Substitutions in a nanobody designed against Eucestoda dynein light chain

The target is dynein light chain from Eucestoda: MPHAKAYVKQADMLDQMQQEAVNHAYEALHCNTQYMDIAKHLRTHFDHCYGPSWSCVVGKDFGTSFAYEKKHLISFELKGYTFLLFRGA

The starting binder is a nanobody (VHH), numbered sequentially along the chain and not by an antibody scheme: DVQLVESGGGLVQPGGSLRLSCAASGFTFSSYNMGWFRQAPGKEREFIGAIGPNGLLLYYAISERGRFTISRDNSKNTLYLQMNSLRPEDTAVYYCAAVKPYTGGPESASRYDYWGQGTLVTVSS

Here is the predicted structure of the unmutated complex.
């Protein structure tokens, strides 16, 4: 297969944005090795494309609780990493 | 006219495998999210999983245990469900369904626009 598949764990997000999140997570993993740099890559892309107040968490075992803007949240697994991407309220 | 036609159902022994197919026509298959549902007698229709238009985003029911794999071949307008390690509890009518882009998870049957007629899977005892 040419690309790894993403397992979407939770989504409140337009389909095109979900695909873009996964595509750019794939690129972030290709370009970076540190968790913070991977998260920053994805977050800054979304800030640029959709306007500010995005946040991204990348890791393997974490809990979170936050308020977020409707239709602006996705969590997924890609290549053994868990990604959480959302826009703050 | 939109049509979704499931096939590949039948009788299988516990522990066995089946591959279901869903042939689609009457719409631009590659633009749709596709899902699989099942309904056992006397039960509500149950979400199994879904797959995004390009095949890269996969959604599975929380109870999924790695036994089922969803795939699609857009060149053949066909959705697949590979079912392994089948159990008597998997006996049901299996339905494929299609929906244009949506927000939120793909778990609710009410979100899907088009449905197949279903194919019966019986896991024997």
């Amino acid at each position: 297969m040419p690309h790894a598949k993403a397992y979407v764990k939770q989504a409140d997000m337009l389909d095109q944005m979900q695909q873009e999140a996964v595509n750019h997570a794939y690129e972030a993993l290709h370009c970076n090795t540190q968790y913070m740099d991977i998260a920053k890559h994805l977050r800054t892309h979304f800030d640029h494309c959709y306007g500010p107040s995005w946040s991204c968490v990348v890791g393997k075992d974490f809990g979170t609780s936050f308020a977020y803007e409707k239709k602006h949240l996705i969590s997924f697994e890609l290549k053994g990493y868990t990604f959480l991407l959302f826009r703050g309220a | 006219d939109v049509q979704l036609v499931e096939s590949g159902g039948g009788l299988v022994q516990p522990g066995g495998s089946l591959r279901l197919s869903c042939a689609a026509s009457g719409f631009t298959f590659s633009s749709y999210n596709m899902g699989w549902f099942r309904q056992a007698p006397g039960k509500e229709r149950e979400f199994i999983g879904a797959i995004g238009p390009n095949g890269l985003l996969l959604y599975y029911a929380i109870s999924e245990r790695g036994r089922f794999t969803i795939s699609r071949d857009n060149s053949k307008n066909t959705l697949y469900l590979q079912m392994n390690s089948l159990r008597p509890e998997d006996t049901a009518v299996y339905y494929c369904a299609a929906v244009k882009p949506y927000t939120g998870g793909p778990e609710s049957a009410s979100r899907y626009d088009y449905w197949g007629q279903g194919t019966l899977v019986t896991v024997s005892s």

All structures and effects described here come from computational prediction, not measurement, and real binding may differ.

In step 1, the binder substitutions L57->I/T103->G/G104->N leave predicted binding about the same. I57 keeps leucine's contacts with target Q19 and V22 but not those with V8 and Q18. In CDR3, G103 gives up threonine's packing against target M13, L14 and K71 and forms a backbone hydrogen bond with D15, while binder N104 bonds to target K71. Nearby, binder Y59 and G105 gain contacts and N54 loses its bond to target Q19. Gains and losses may cancel, and the starting design remains the running best.

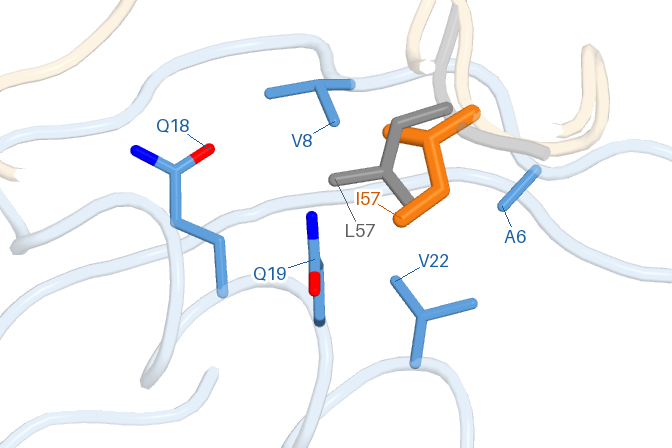
L57->I near target V8, Q18, Q19 and V22, with the old side chain in gray, the new one in orange and target residues in blue. These views use one predicted model apiece and draw its polar contacts as dashes; some don't hold up in repeat predictions, and the text doesn't count them.

Step 2, Y59->F/P101->T/G104->R, is predicted to weaken binding. Phenylalanine lacks the hydroxyl with which Y59 bonds to target Q18, threonine replaces a proline resting against target D15, and arginine adds bulk near target A11 and M13. The variant cannot be placed reliably on the target, so its contacts and the responsible substitution are unknown.

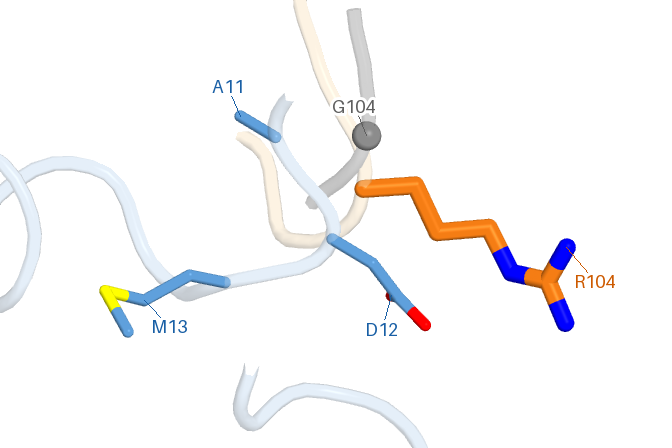
G104->R beside target A11, D12 and M13.

With L56->H alone in step 3, computed binding goes down. L56 lies against target H3 and pairs its backbone with A6 in a target strand. The more polar histidine may support this pairing less well, although the variant's binding geometry is too uncertain to tell.

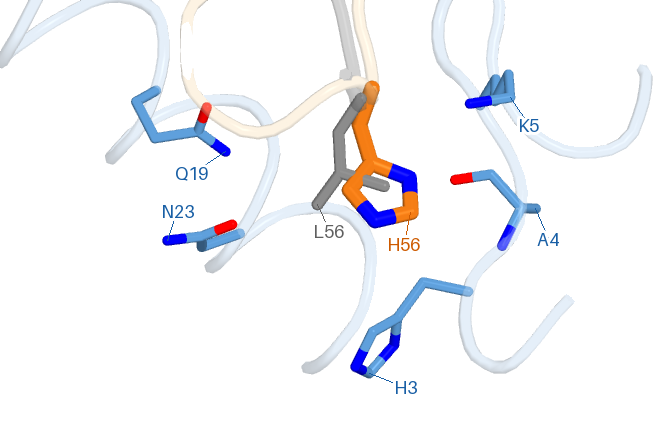
L56->H, superimposed on the earlier design's pose, near target H3, A4 and K5.

Step 4 combines L56->Y/Y59->H/G104->S and scores below the running best. It alters both the leucine beside target H3 and the tyrosine that spans target V8 and Q18, and adds a side chain to CDR3. No dependable arrangement of the complex emerges to separate these effects.

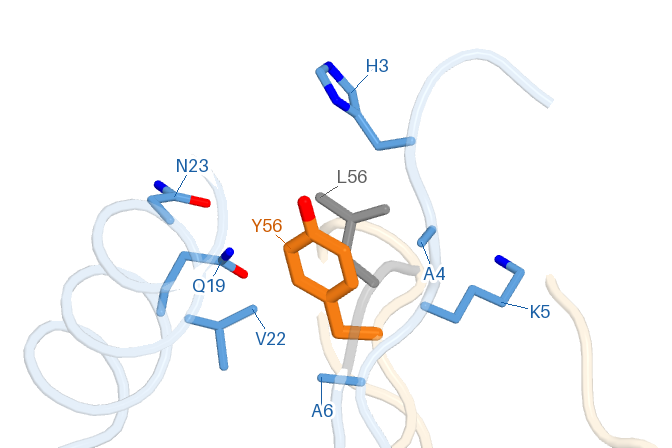
L56->Y, overlaid on the earlier design's pose, with target H3, K5 and A6.

In step 5, G52->N is predicted to strengthen binding. Glycine at this CDR2 position makes no consistent contact, whereas asparagine reaches Q19 on the target helix and hydrogen-bonds to it. This pairing of amides apparently outweighs the loss of a bond between the backbone of binder G55 and target K5. The variant becomes the running best.

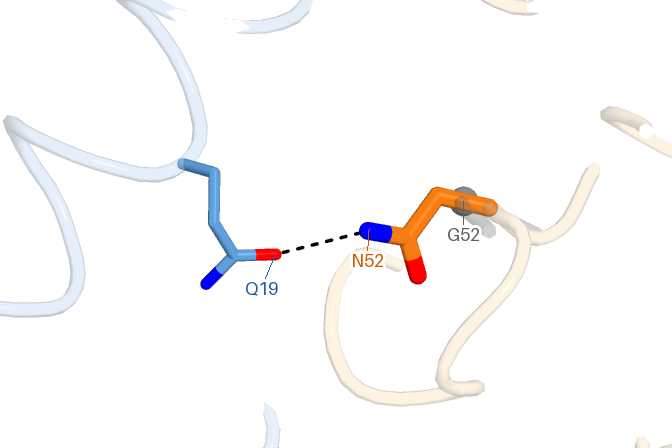
G52->N next to target Q19.

Predicted affinity is much lower after step 6, N54->W/L58->Y/Y59->T. In the running best, N54 bonds to target Q19, L58 lies across target K5 and Y7, and Y59 meets target V8 and Q18. Enlarging the first two and shortening the third plausibly spoils the fit of CDR2, but the new contacts cannot be assigned with confidence.

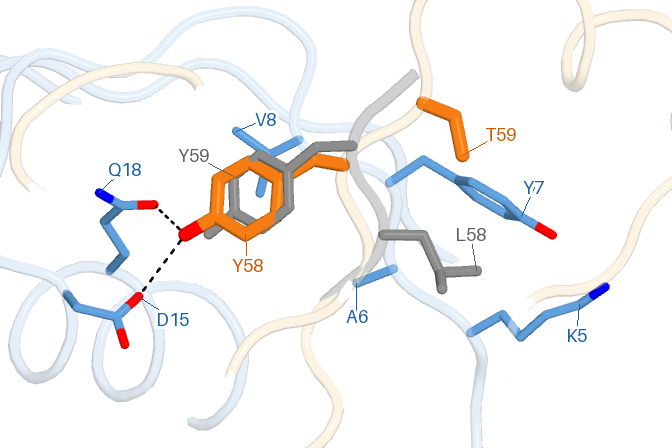
L58->Y/Y59->T with target K5, Y7, V8 and Q18.

Step 7, N33->I in CDR1, scores level with the running best and is not carried forward. Asparagine hydrogen-bonds to target D15, which isoleucine only grazes. That bond therefore seems to contribute little in this design.

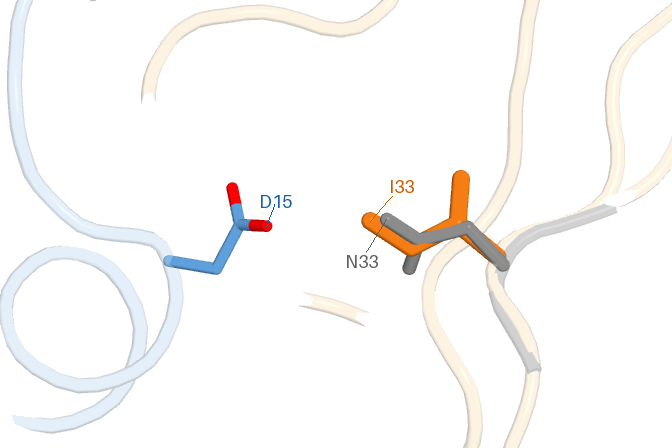
N33->I beside target D15.

For L56->F/L57->T/G104->H in step 8, computed binding goes down sharply. L57 normally sits among target V8, Q18, Q19 and V22, between strand and helix, and the smaller, more polar threonine would be expected to fill that space poorly. The rings added at binder positions 56 and 104 could also be responsible, and the complex is too poorly defined to decide.

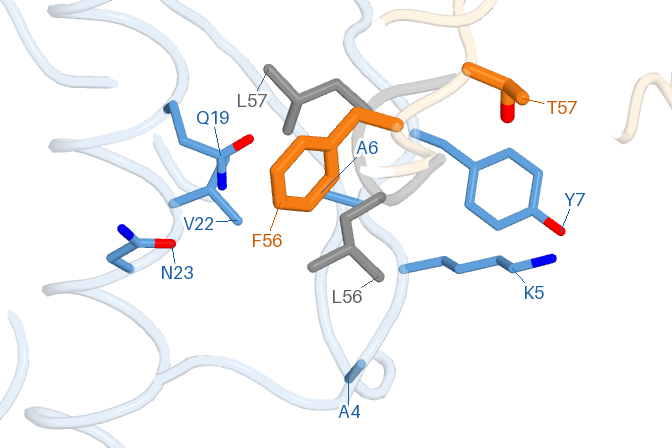
L56->F/L57->T, placed on the earlier design's pose, near target K5, A6, Q19 and V22.

Step 9 makes Y59->H by itself and is predicted to weaken binding greatly. Tyrosine covers target V8 while hydrogen-bonding to Q18. The variant has no well-defined placement, but a reasonable inference is that histidine is too short and polar to do both jobs.

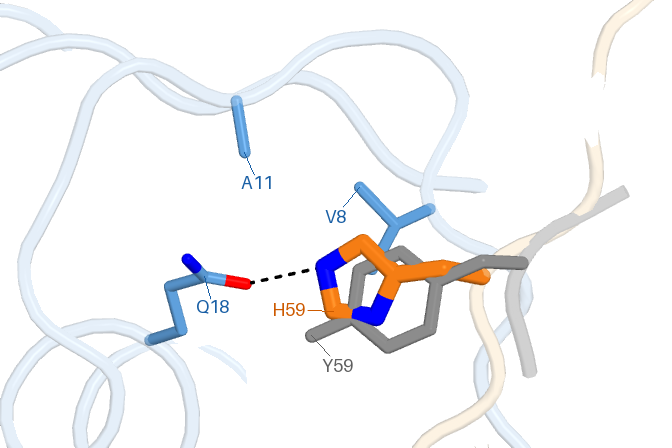
Y59->H with target V8, A11 and Q18.

L57->I alone, in step 10, scores far below the running best. Isoleucine branches closer to the backbone and may fit less well among target V8, Q18, Q19 and V22, though its contacts here are unresolved. The same substitution is tolerated in step 1, so its cost seems to depend on the rest of the binder.

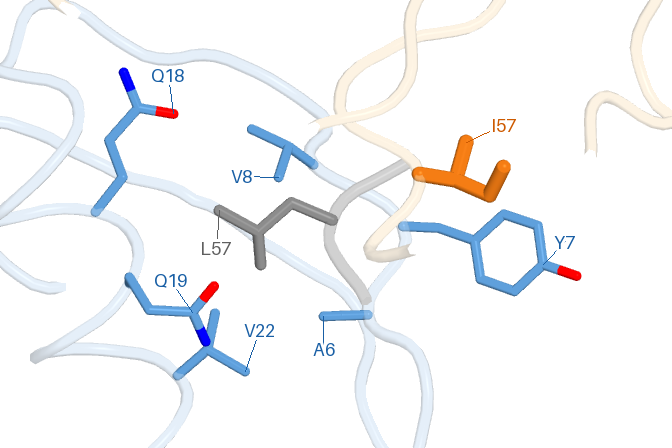
L57->I, superimposed on the earlier design's pose, among target V8, Q18, Q19 and V22.

In step 11, L58->E gives lower predicted affinity. Glutamate preserves the backbone hydrogen bonds to target A6 and V8 but loses leucine's side-chain contact with K5 and Y7. It forms no salt bridge in this model, so packing appears to be surrendered with nothing in return.

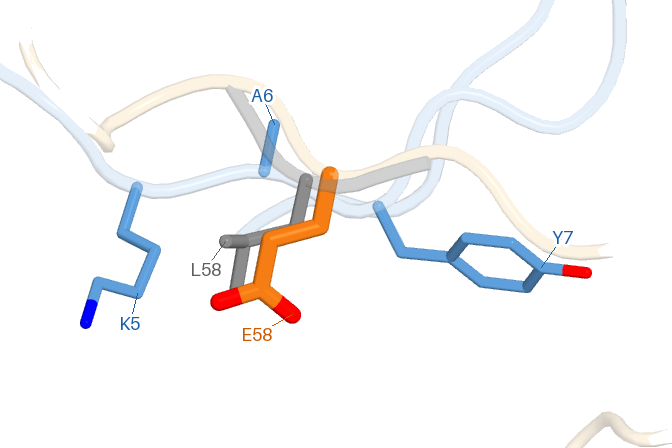
L58->E alongside target K5, A6 and Y7.

Step 12 introduces L57->I/L58->E/P101->S, and computed binding goes up. E58 now forms a salt bridge with target K5 and rests against Y7, with its backbone pairing intact, while I57 touches target V8, Q19 and V22 but not Q18. S101 replaces proline's packing against target D15 with a hydrogen bond. Binder Y102 also gains packing and a backbone bond with target D15, and the G104 backbone bonds to target Q18, although N54 loses its bond to target Q19.

Since L57->I and L58->E each score poorly alone, serine may be letting CDR3 settle in a way that benefits CDR2 as well. All three substitutions join N52 in the new running best.

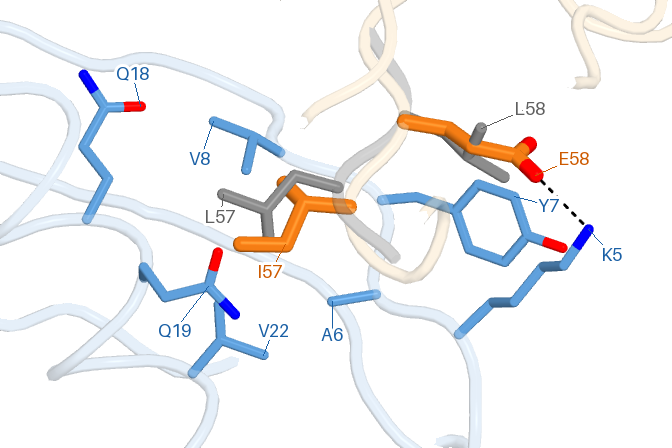
L57->I/L58->E with target K5, Y7, V8, Q19 and V22.

The reversion E58->L in step 13 is predicted to weaken binding markedly. Leucine still contacts target K5 and Y7 and keeps the backbone pairing, but the salt bridge disappears and the binder shifts. In CDR3, S101 and Y102 lose hydrogen bonds to target D15, and T103 leaves target L14. Read with step 11, this suggests that E58 and S101 cooperate to hold the binder in one orientation.

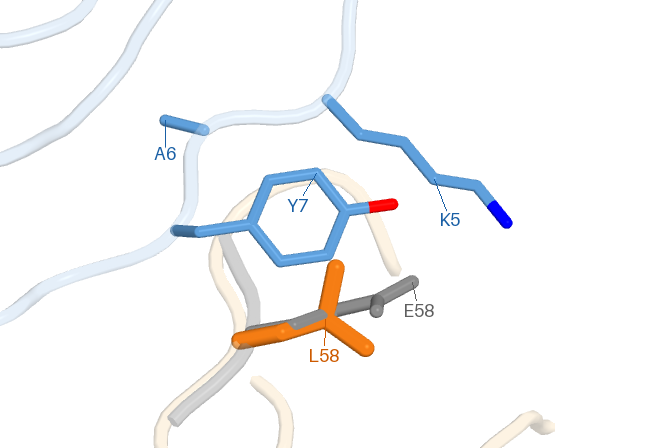
E58->L beside target K5, A6 and Y7.

Step 14, S101->Y, also scores far below the running best. Tyrosine leans against target D15 without reproducing serine's hydrogen bond. Binder N52 loses its bond to target Q19, and T103 exchanges its packing against target L14 and K71 for a backbone bond to K71. A hydroxyl close to the backbone seems to suit the aspartate much better than one at the end of a large ring.

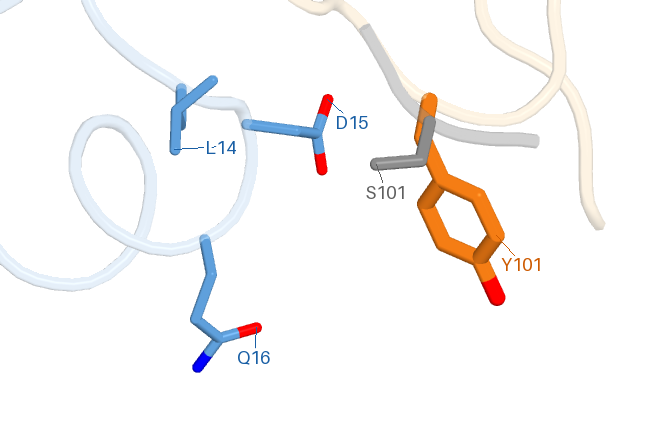
S101->Y near target L14, D15 and Q16.

With I57->F/E58->V/T103->W in step 15, predicted affinity is much lower. Valine cannot form the salt bridge to target K5, phenylalanine may crowd the space by target V8 and V22, and tryptophan may be too large beside target L14 and K71. Without a trustworthy model of the complex, none can be singled out.

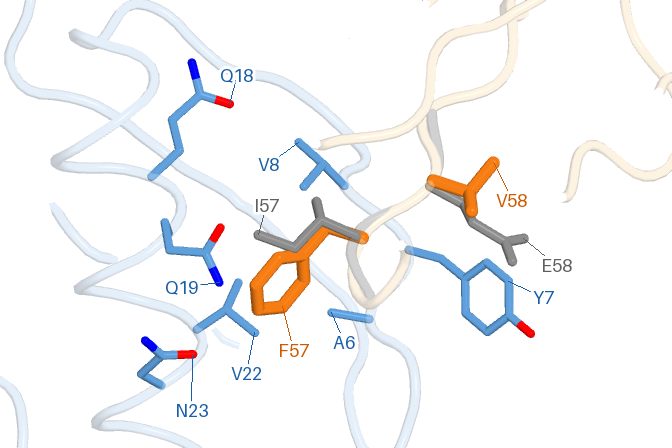
I57->F/E58->V, overlaid on the earlier design's pose, with target Y7, V8, Q19 and V22.

Computed binding goes down in step 16, N52->H. Histidine touches target D15 and Q19 but does not make asparagine's hydrogen bond to Q19. As both glycine and histidine fare worse than asparagine, the bond probably matters more than simply occupying the space.

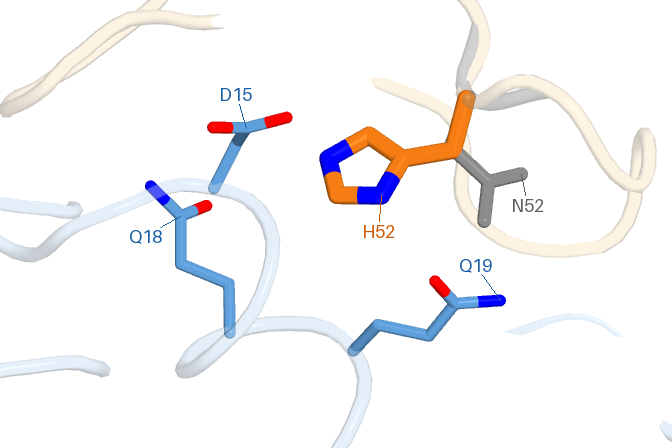
N52->H near target D15, Q18 and Q19.

Step 17, G104->H, is predicted to weaken binding. Histidine gains a hydrogen bond to target D12 and contact with K71, and its backbone still bonds to Q18. However, glycine's backbone pairing with target M13 is lost, and neighboring binder T103 comes away from target L14 and K71. The added side chain seems to disturb more than it contributes.

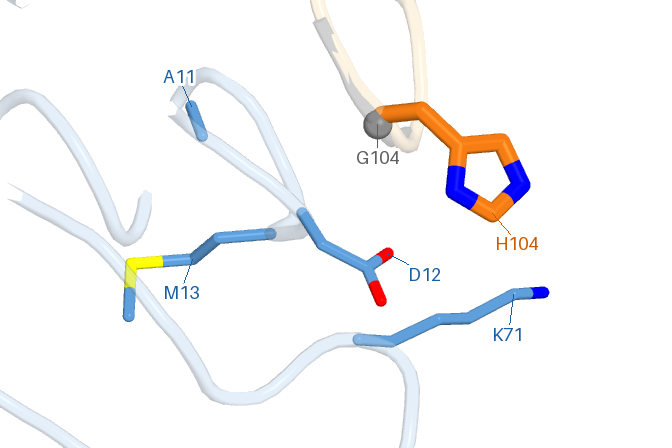
G104->H with target A11, D12, M13 and K71.

After the reversion I57->L in step 18, predicted affinity is higher. Leucine reaches target Q18 as well as V8, Q19 and V22, and binder N54 recovers its hydrogen bond to target Q19, consistent with a better fit against the helix. This variant becomes the running best. It differs from the step 11 variant only by P101->S, which supports a benefit from serine when E58 is present.

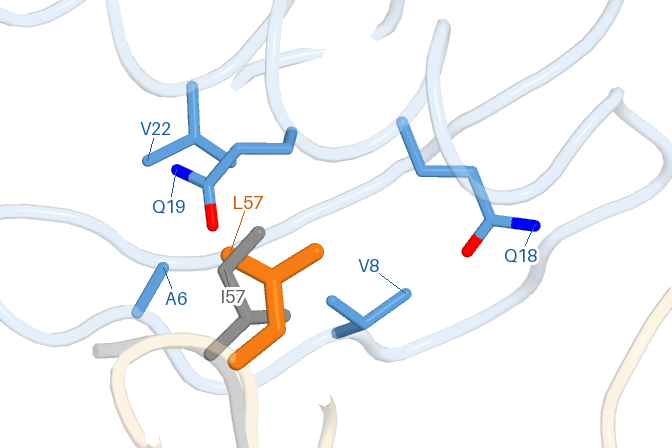
I57->L among target V8, Q18, Q19 and V22.

In step 19, G104->V scores below the running best. Valine retains the backbone bonds to target M13 and Q18 and adds contact with D12 and K71. Binder T103 gains a hydrogen bond to target K71 but loses contact with L14. Histidine at position 104 causes that same loss, suggesting that bulk here displaces the neighboring threonine.

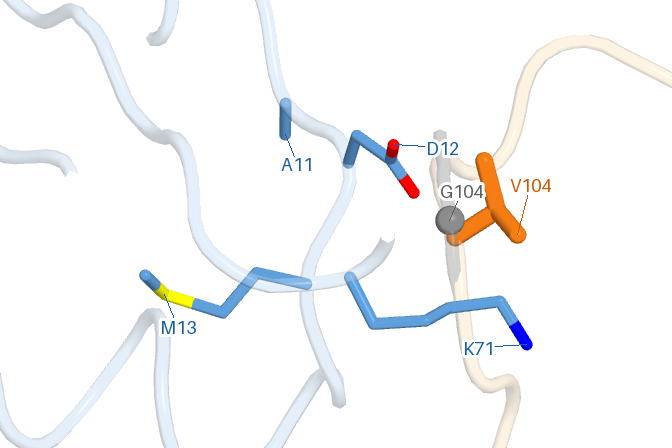
G104->V beside target A11, D12, M13 and K71.

The best design overall is that of step 18, which carries G52->N/L58->E/P101->S and is predicted to bind far more strongly than the start, with a confidently modelled interface: DVQLVESGGGLVQPGGSLRLSCAASGFTFSSYNMGWFRQAPGKEREFIGAINPNGLLEYYAISERGRFTISRDNSKNTLYLQMNSLRPEDTAVYYCAAVKSYTGGPESASRYDYWGQGTLVTVSS

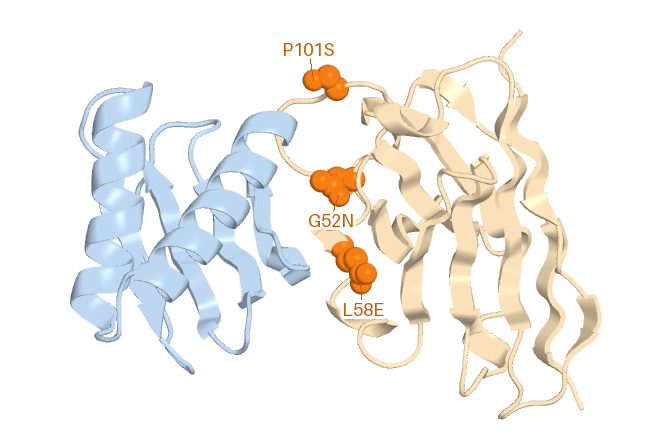
The final complex, with the target in pale blue, the binder in pale orange and the side chains that differ from the start as orange spheres.

For this target, the predictions favor a binder whose CDR2 backbone pairs with target A6 and V8 through positions 56 and 58. Leucine is preferred to histidine at binder position 56, and to isoleucine at 57, where it fills the space between strand and helix. Tyrosine at 59 covers target V8 and bonds to Q18, and asparagines at 52 and 54 offer amides to target Q19. Glutamate at 58 pairs with target K5, but is favored only alongside serine at 101, whose small side chain bonds to target D15.

In the rest of CDR3, the favored arrangement relies on backbone bonds from binder positions 102, 104 and 105 to target D15, M13, Q18 and A11, with T103 against target L14 and K71 and glycine at 104. Binder framework residues Y60 and R65 meet target Y7, and R65 forms a salt bridge with target E77, though neither position is varied here. The predictions argue against shortening Y59, placing rings at 52 or 101, and adding bulk at 104, even when the larger side chain makes new contacts of its own.